# Variants of an antibody Fv against nitrogen regulation protein NR(I)

The target was nitrogen regulation protein NR(I) from Planctomycetia: MNTPAVRKINVVVVDDDPAMKRLLEQMLLTNFGDSLNLWAFTDPHEAQQWMDQICCDLLISDIEMPEIDGMGMLIFAKRRNAWTQVIFLTGHSSWDRVTEAIENGASDFLLKPLDKSELIKLINQELERFVRWQTALRGKRAAAT

The starting Fv, numbered sequentially along each chain, was: VH: QVQLQESGPGLVKPSETLSLTCTVSGFSVTRQLLHWVRQAPGKGLEWLGVILTRNTKIYNTPFTSRLTISVDTSKNQFSLKLSSVTAADTAVYYCARATAGGNWHWGQGTLVTVSS VL: EIVLTQSPDFQSVTPKEKVTITCRASQSVGSSLHWYQQKPDQSPKLLIKHASTLLSGIPSRFSGSGSGTDFTLTINSLEAEDAATYYCQQSESLPATFGQGTKLEIK

A model of the two together, with the target as the first chain:
Amino acid sequence: MNTPAVRKINVVVVDDDPAMKRLLEQMLLTNFGDSLNLWAFTDPHEAQQWMDQICCDLLISDIEMPEIDGMGMLIFAKRRNAWTQVIFLTGHSSWDRVTEAIENGASDFLLKPLDKSELIKLINQELERFVRWQTALRGKRAAAT
Amino acid sequence: QVQLQESGPGLVKPSETLSLTCTVSGFSVTRQLLHWVRQAPGKGLEWLGVILTRNTKIYNTPFTSRLTISVDTSKNQFSLKLSSVTAADTAVYYCARATAGGNWHWGQGTLVTVSS
Amino acid sequence: EIVLTQSPDFQSVTPKEKVTITCRASQSVGSSLHWYQQKPDQSPKLLIKHASTLLSGIPSRFSGSGSGTDFTLTINSLEAEDAATYYCQQSESLPATFGQGTKLEIK
């Protein structure tokens, strides 16, 4: 399922709640540490500065954050790389933002309180998509015809 | 330009499964929040559930054991199945697209009667 | 779940008079409250979004106000075509919920 690629998937996590950031970071490293590069932030400004330096393949962001909210992060990520997948963490509040996120190209959602099995399922799907996309970009399928 | 149209049997027998399809045009089902709502005769509006993505569906609590909402991207359709129906499930069923800013675009509704 | 309670359930009104319908939420919905008009055998029609924003094509006699838990729909100088059932709906959290409805009739 997860194949070793020449390049690991680059994952950025942003949540202004330090406890949630640590929880996500720990779950991702414990379950996928050998399959991904991970950077986790509580400050969306710092996350954006880092995304200017690396190719972000997957952004996991809280939908509600002060100053730069999840929509701001989505727009920023898509401007740099249209293929960047964005998964939002959402509770049961601010549902109008979920509607806006989908219209603007969000890939999926994780509902709070966070369910480990749902996280693992979504990350596996994103890893599989990344490998397929990475293979297509290298042109190996077209050359093998 | 956006259109939603509910379709399915108008009559369903008790204990059977109610199955409806919402055919949409003017937008893709993969990029929109799609809701099911029903209205029993002479009663108010009751929200049934929403599909966000293939992986994420949220159902109103009374329906969690009987309701399935799904999407078929190749046909640009989304569907509702409600199992073990009774006369209390007789209603007009609406599909609706929620847009940013709180506007919902509703289908015309389809009456489903549960009767022997 | 956020319960929306409308008042009154029913009102018979003389044409040209002012009508006020209220909606109270069991917890704050901010301004994420919307008003629909539904005539017999029709789907709901959005009149006002986000408490006070009137949709294009809706007559200016309709207005909305409020925030948090207490909201009001006002119809100034009621017309015969305004006979309908009116619903408030919140979009702050799921499940999406509707008020029980207010039926307006014209004398």

All structures were modelled, and the effects on binding are computed estimates that have not been tested experimentally.

## 1. VL Leu94→Met

VL Leu94, in CDR-L3, lay against target Trp95 and formed a main-chain hydrogen bond with target His92. Methionine left predicted affinity about the same, so the starting design remained the template. The new side chain reached target Trp95 and Val98, but the His92 bond was lost, as was one from VL Ser91 to target Asp96. Gains and losses may have cancelled.

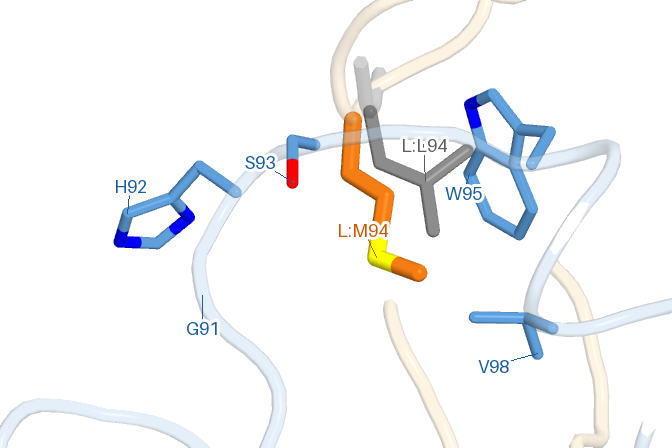
VL Leu94→Met, with the old side chain gray, the new one orange, and target His92, Trp95 and Val98 blue. These views use one predicted model apiece and draw its polar contacts as dashes; the description keeps to bonds found in a majority of the models.

## 2. VH Asn55→Met

In CDR-H2, VH Asn55 hydrogen-bonded to target Asp108 and Gln125 and contacted target Lys121 and Leu122. Predicted affinity fell with methionine, and the template was kept. The mutant could not be placed reliably, although a flexible, nonpolar chain would plausibly forfeit the amide's hydrogen bonds.

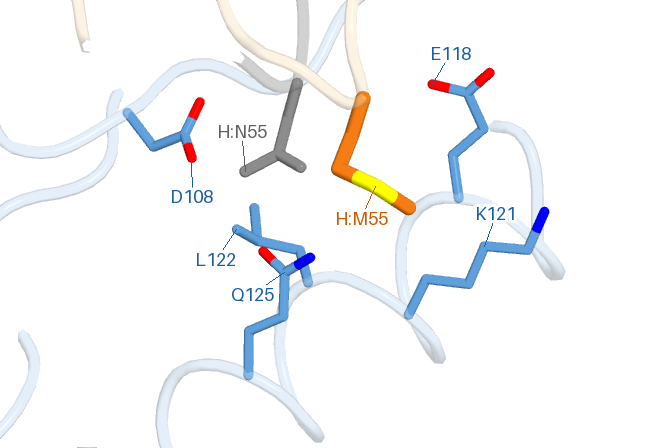
VH Asn55→Met beside target Asp108, Lys121, Leu122 and Gln125.

## 3. VH Arg31→Asn

VH Arg31, in CDR-H1, only grazed target Ile102, Glu103, Gly105 and Ala106. The replacement lowered predicted affinity and was dropped. No dependable pose emerged, and such light contacts do not explain the fall, though arginine's reach or charge may have mattered.

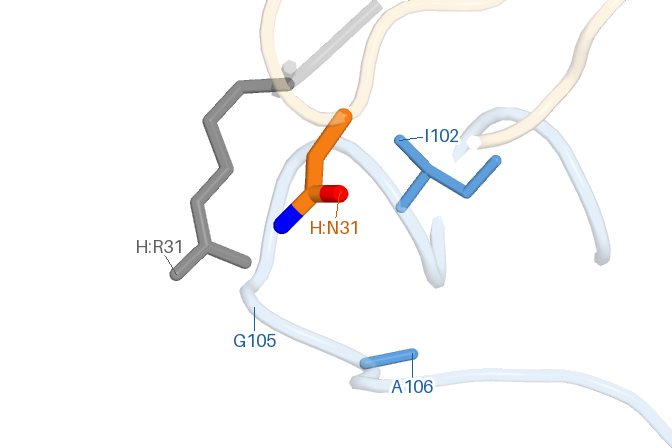
VH Arg31→Asn, laid onto the template's pose, with target Ile102, Gly105 and Ala106.

## 4. VH Thr99→Asn

VH Thr99, in CDR-H3, made marginal contact with Thr99 and Glu103 on a target helix. With asparagine, predicted affinity fell, leaving the template unchanged. The modelled complex was too uncertain to show why.

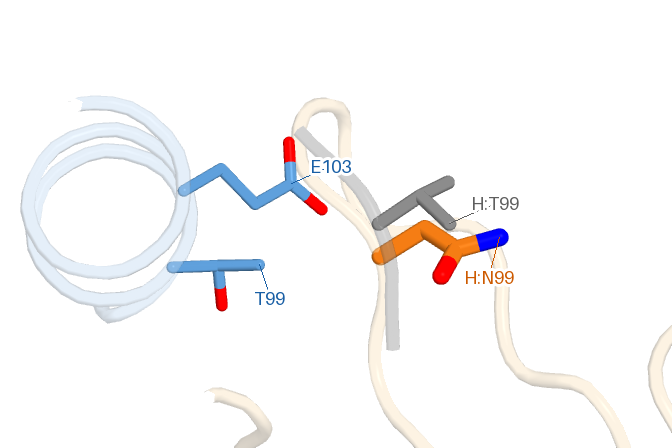
VH Thr99→Asn near target Thr99 and Glu103.

## 5. VL Glu92→Lys + VL Ala96→Ile

Both replacements lay in CDR-L3, where VL Glu92 formed main-chain hydrogen bonds with target Ser94 and Trp95, and VL Ala96 had no steady contact. Predicted affinity rose, and this mutant became the template.

VL Lys92 formed a salt bridge with target Asp96 and bonded to the target backbone at Ser93, Trp95 and Asp96, while VL Ile96 brushed target Trp95. Elsewhere, VH Asn55 lost its bond to target Asp108. Exchanging a negative charge for a positive one beside an aspartate is a likely explanation for the rise, but neither replacement was tested alone.

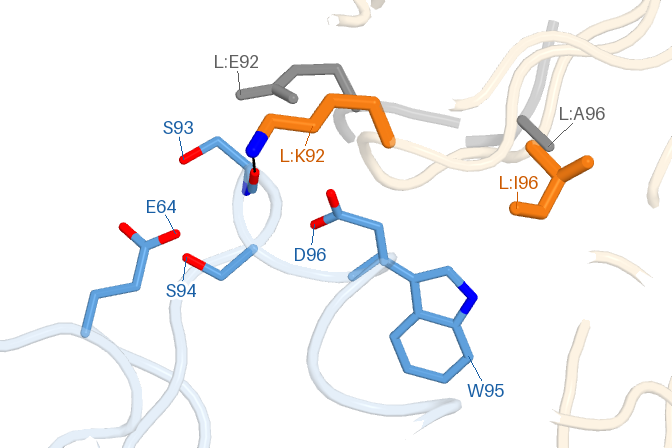
VL Glu92→Lys + VL Ala96→Ile with target Ser93, Ser94, Trp95 and Asp96.

## 6. VL Leu94→Gly + VL Ile96→Ser

In the new template, VL Leu94 rested against target His92 and Trp95, and VL Ile96 just reached the same tryptophan. Shrinking both brought a fall in predicted affinity, and the pair was discarded. The mutant's pose was unreliable. Lost nonpolar cover for the tryptophan, or a loop loosened by glycine, could have been responsible.

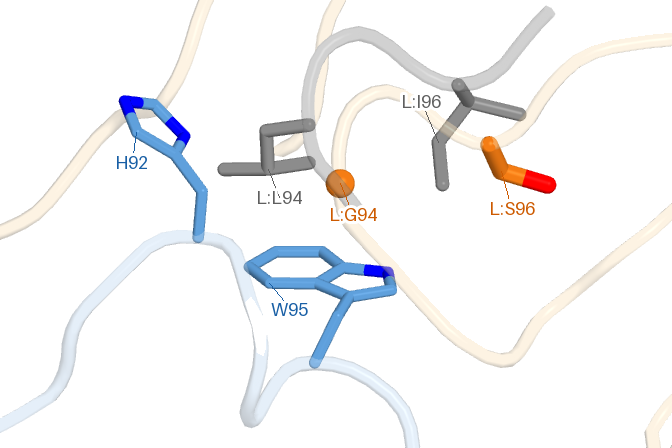
VL Leu94→Gly + VL Ile96→Ser beside target His92 and Trp95.

## 7. VL Ser93→Asn + VL Leu94→Tyr

VL Ser93 skimmed target His92, Ser93 and Trp95, next to the closer contacts of VL Leu94. This mutant was set aside because its predicted affinity fell. Its contacts could not be assigned with confidence. Tyrosine may have been too bulky where leucine and methionine fitted, but the asparagine could also have contributed.

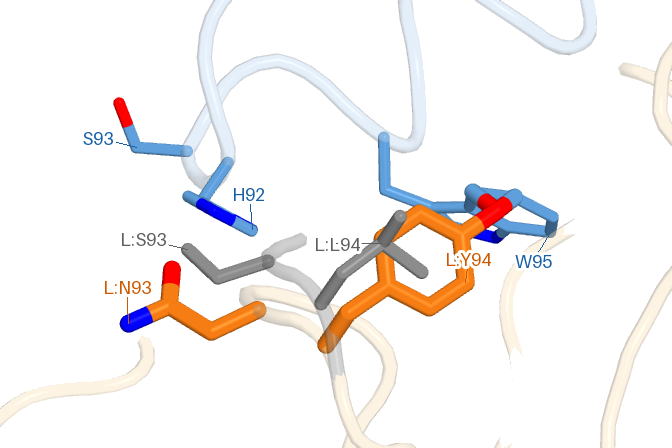
VL Ser93→Asn + VL Leu94→Tyr with target His92, Ser93 and Trp95.

## 8. VH Asn55→His

At this stage VH Asn55 held a hydrogen bond to target Gln125. Predicted affinity was essentially unchanged by histidine, which was not adopted. The imidazole preserved the bond and also lay against the glutamine, suggesting that a small polar ring could stand in for the amide.

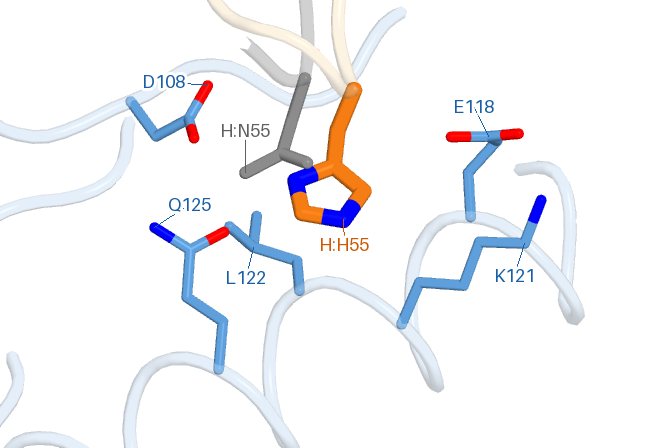
VH Asn55→His near target Asp108, Lys121, Leu122 and Gln125.

## 9. VL Ser32→Asn + VL Ser93→Val

VL Ser32, in CDR-L1, hydrogen-bonded to target Asp96, whereas VL Ser93 touched the target only lightly. Predicted affinity held steady, and the template stood. VL Asn32 contacted target Asp96 without the bond, and VL Val93 met target Ser93. VH Asn55 regained its bond to target Asp108 while VL Lys92 lost its main-chain bond to target Asp96, so the changes may have balanced.

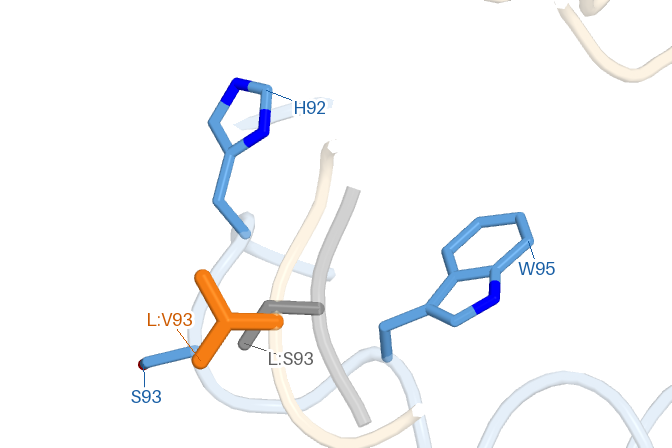
VL Ser93→Val with target His92, Ser93 and Trp95.

## 10. VH Asn55→Tyr

VH Asn55, still hydrogen-bonded to target Gln125, was next replaced by tyrosine. Predicted affinity rose sharply, making this mutant the template.

The ring lay against target Gln125 without that hydrogen bond. Nearby, VH Leu52 gained contact with target Asp108, and VH Thr56 with target Asp108 and Phe109, although some contacts with target Trp95 and Asp96 lapsed. A broad, rigid ring may have seated CDR-H2 against the target's helix and strand in a way that flexible methionine and smaller histidine could not.

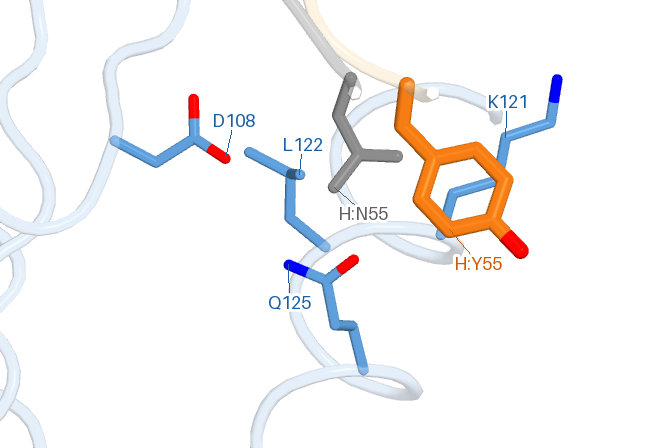
VH Asn55→Tyr beside target Asp108, Lys121, Leu122 and Gln125.

## 11. VH Thr99→Arg

VH Thr99 still scarcely reached target Thr99 and Glu103. Arginine raised predicted affinity and was carried into the template. It lay along target Glu103 and formed a salt bridge with it. Length and positive charge probably supplied what neither threonine nor asparagine could.

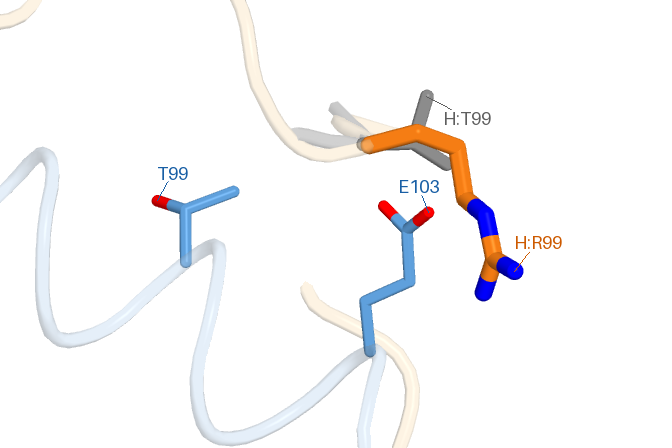
VH Thr99→Arg with target Thr99 and Glu103.

## 12. VH Thr56→Tyr

VH Thr56, in CDR-H2, hydrogen-bonded to target Asp108 and fitted against that residue and Phe109 on the same strand. A steep fall in predicted affinity followed the replacement, so threonine was retained.

The tyrosine contacted target Phe109 and Leu110 and bonded to the backbone of target Leu111, but no longer engaged the aspartate. A salt bridge that the template made between VH Arg31 and target Glu126 also disappeared. The new contacts apparently could not repay these polar losses.

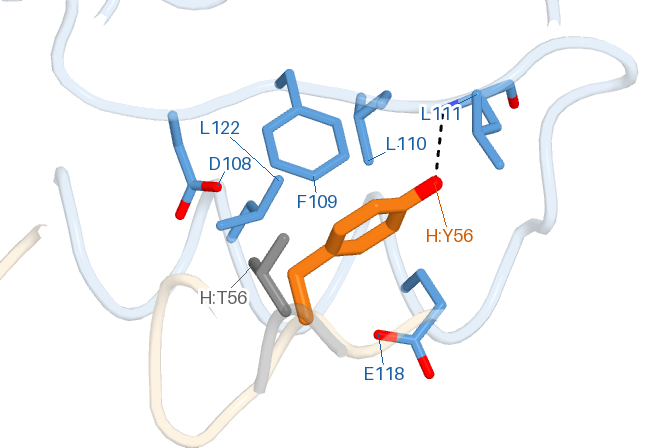
VH Thr56→Tyr near target Asp108, Phe109, Leu110 and Leu111.

## 13. VL Ser32→Asn

VL Ser32, hydrogen-bonded to target Asp96, was now replaced on its own. There was no appreciable change in predicted affinity, and serine stayed. This time asparagine kept the bond and added contact with the aspartate, while VH Ala100 lost some contact with target Glu103. Either small polar residue seemed adequate.

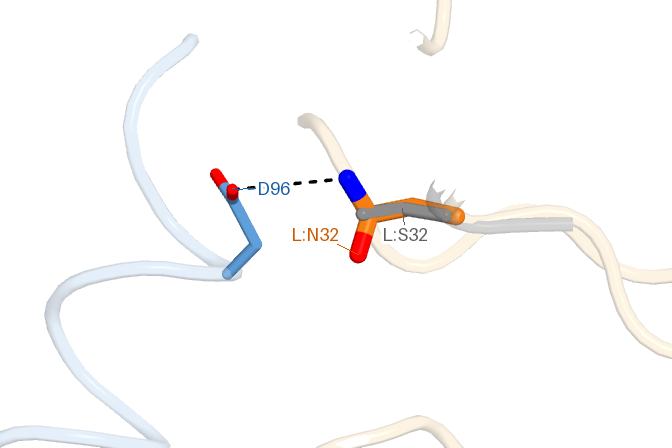
VL Ser32→Asn beside target Asp96.

## 14. VH Ala100→Leu

VH Ala100, in CDR-H3, sat against target Glu100 and Glu103, bonding to the latter through its own backbone. Predicted affinity fell with leucine, and the template was kept. Leucine made the same contacts, so these do not explain the result. VH Arg31 lost a hydrogen bond to the backbone of target Ser107, perhaps because the added bulk shifted the Fv.

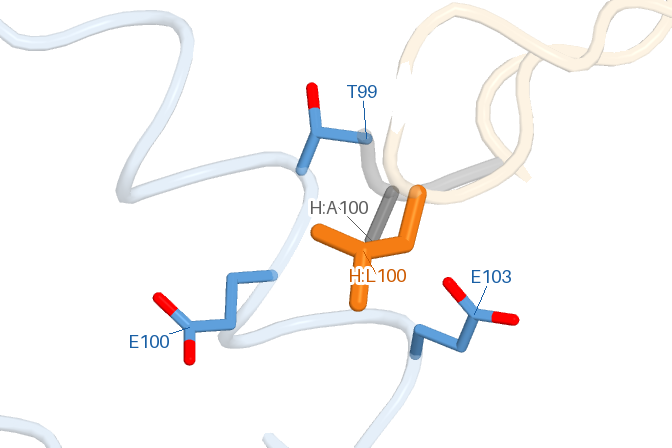
VH Ala100→Leu with target Thr99, Glu100 and Glu103.

## The final design and what the predictions favor

The best design was mutant 11, carrying VH Asn55→Tyr + VH Thr99→Arg + VL Glu92→Lys + VL Ala96→Ile. Its predicted affinity was far above that of the starting Fv, and its interface was modelled with confidence.

Its sequence was: VH: QVQLQESGPGLVKPSETLSLTCTVSGFSVTRQLLHWVRQAPGKGLEWLGVILTRYTKIYNTPFTSRLTISVDTSKNQFSLKLSSVTAADTAVYYCARARAGGNWHWGQGTLVTVSS VL: EIVLTQSPDFQSVTPKEKVTITCRASQSVGSSLHWYQQKPDQSPKLLIKHASTLLSGIPSRFSGSGSGTDFTLTINSLEAEDAATYYCQQSKSLPITFGQGTKLEIK

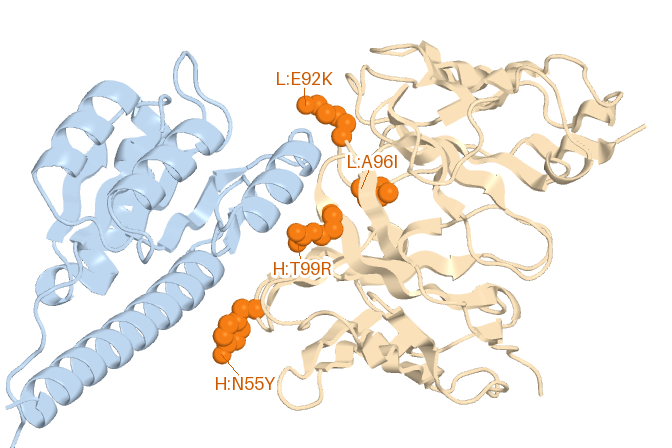
The final complex, with the target pale blue, the binder pale orange and the side chains that differ from the start as orange spheres.

The predictions favor a binder that combines nonpolar cover with positive charges facing the target's acidic residues. In the final model, VH Leu33, VH Val50 and VL Leu94 surrounded target Trp95, while VH Leu52 and VH Ile58 covered target Phe109. Long, basic side chains paired VH Arg99 with target Glu103, VH Arg31 with target Glu126, and VL Lys92 with target Asp96, although the lysine was assessed only together with VL Ile96.

In CDR-H2, the predictions favor a large aromatic ring at VH position 55, against target Lys121 and Gln125, followed by a small hydrogen-bonding residue at VH position 56 for target Asp108. They tolerate serine or asparagine at VL position 32, and leucine or methionine at VL position 94. They disfavor added bulk at VH positions 56 and 100, methionine at VH position 55, and asparagine at VH positions 31 and 99. On the evidence of paired replacements only, glycine and tyrosine at VL position 94 are also best avoided.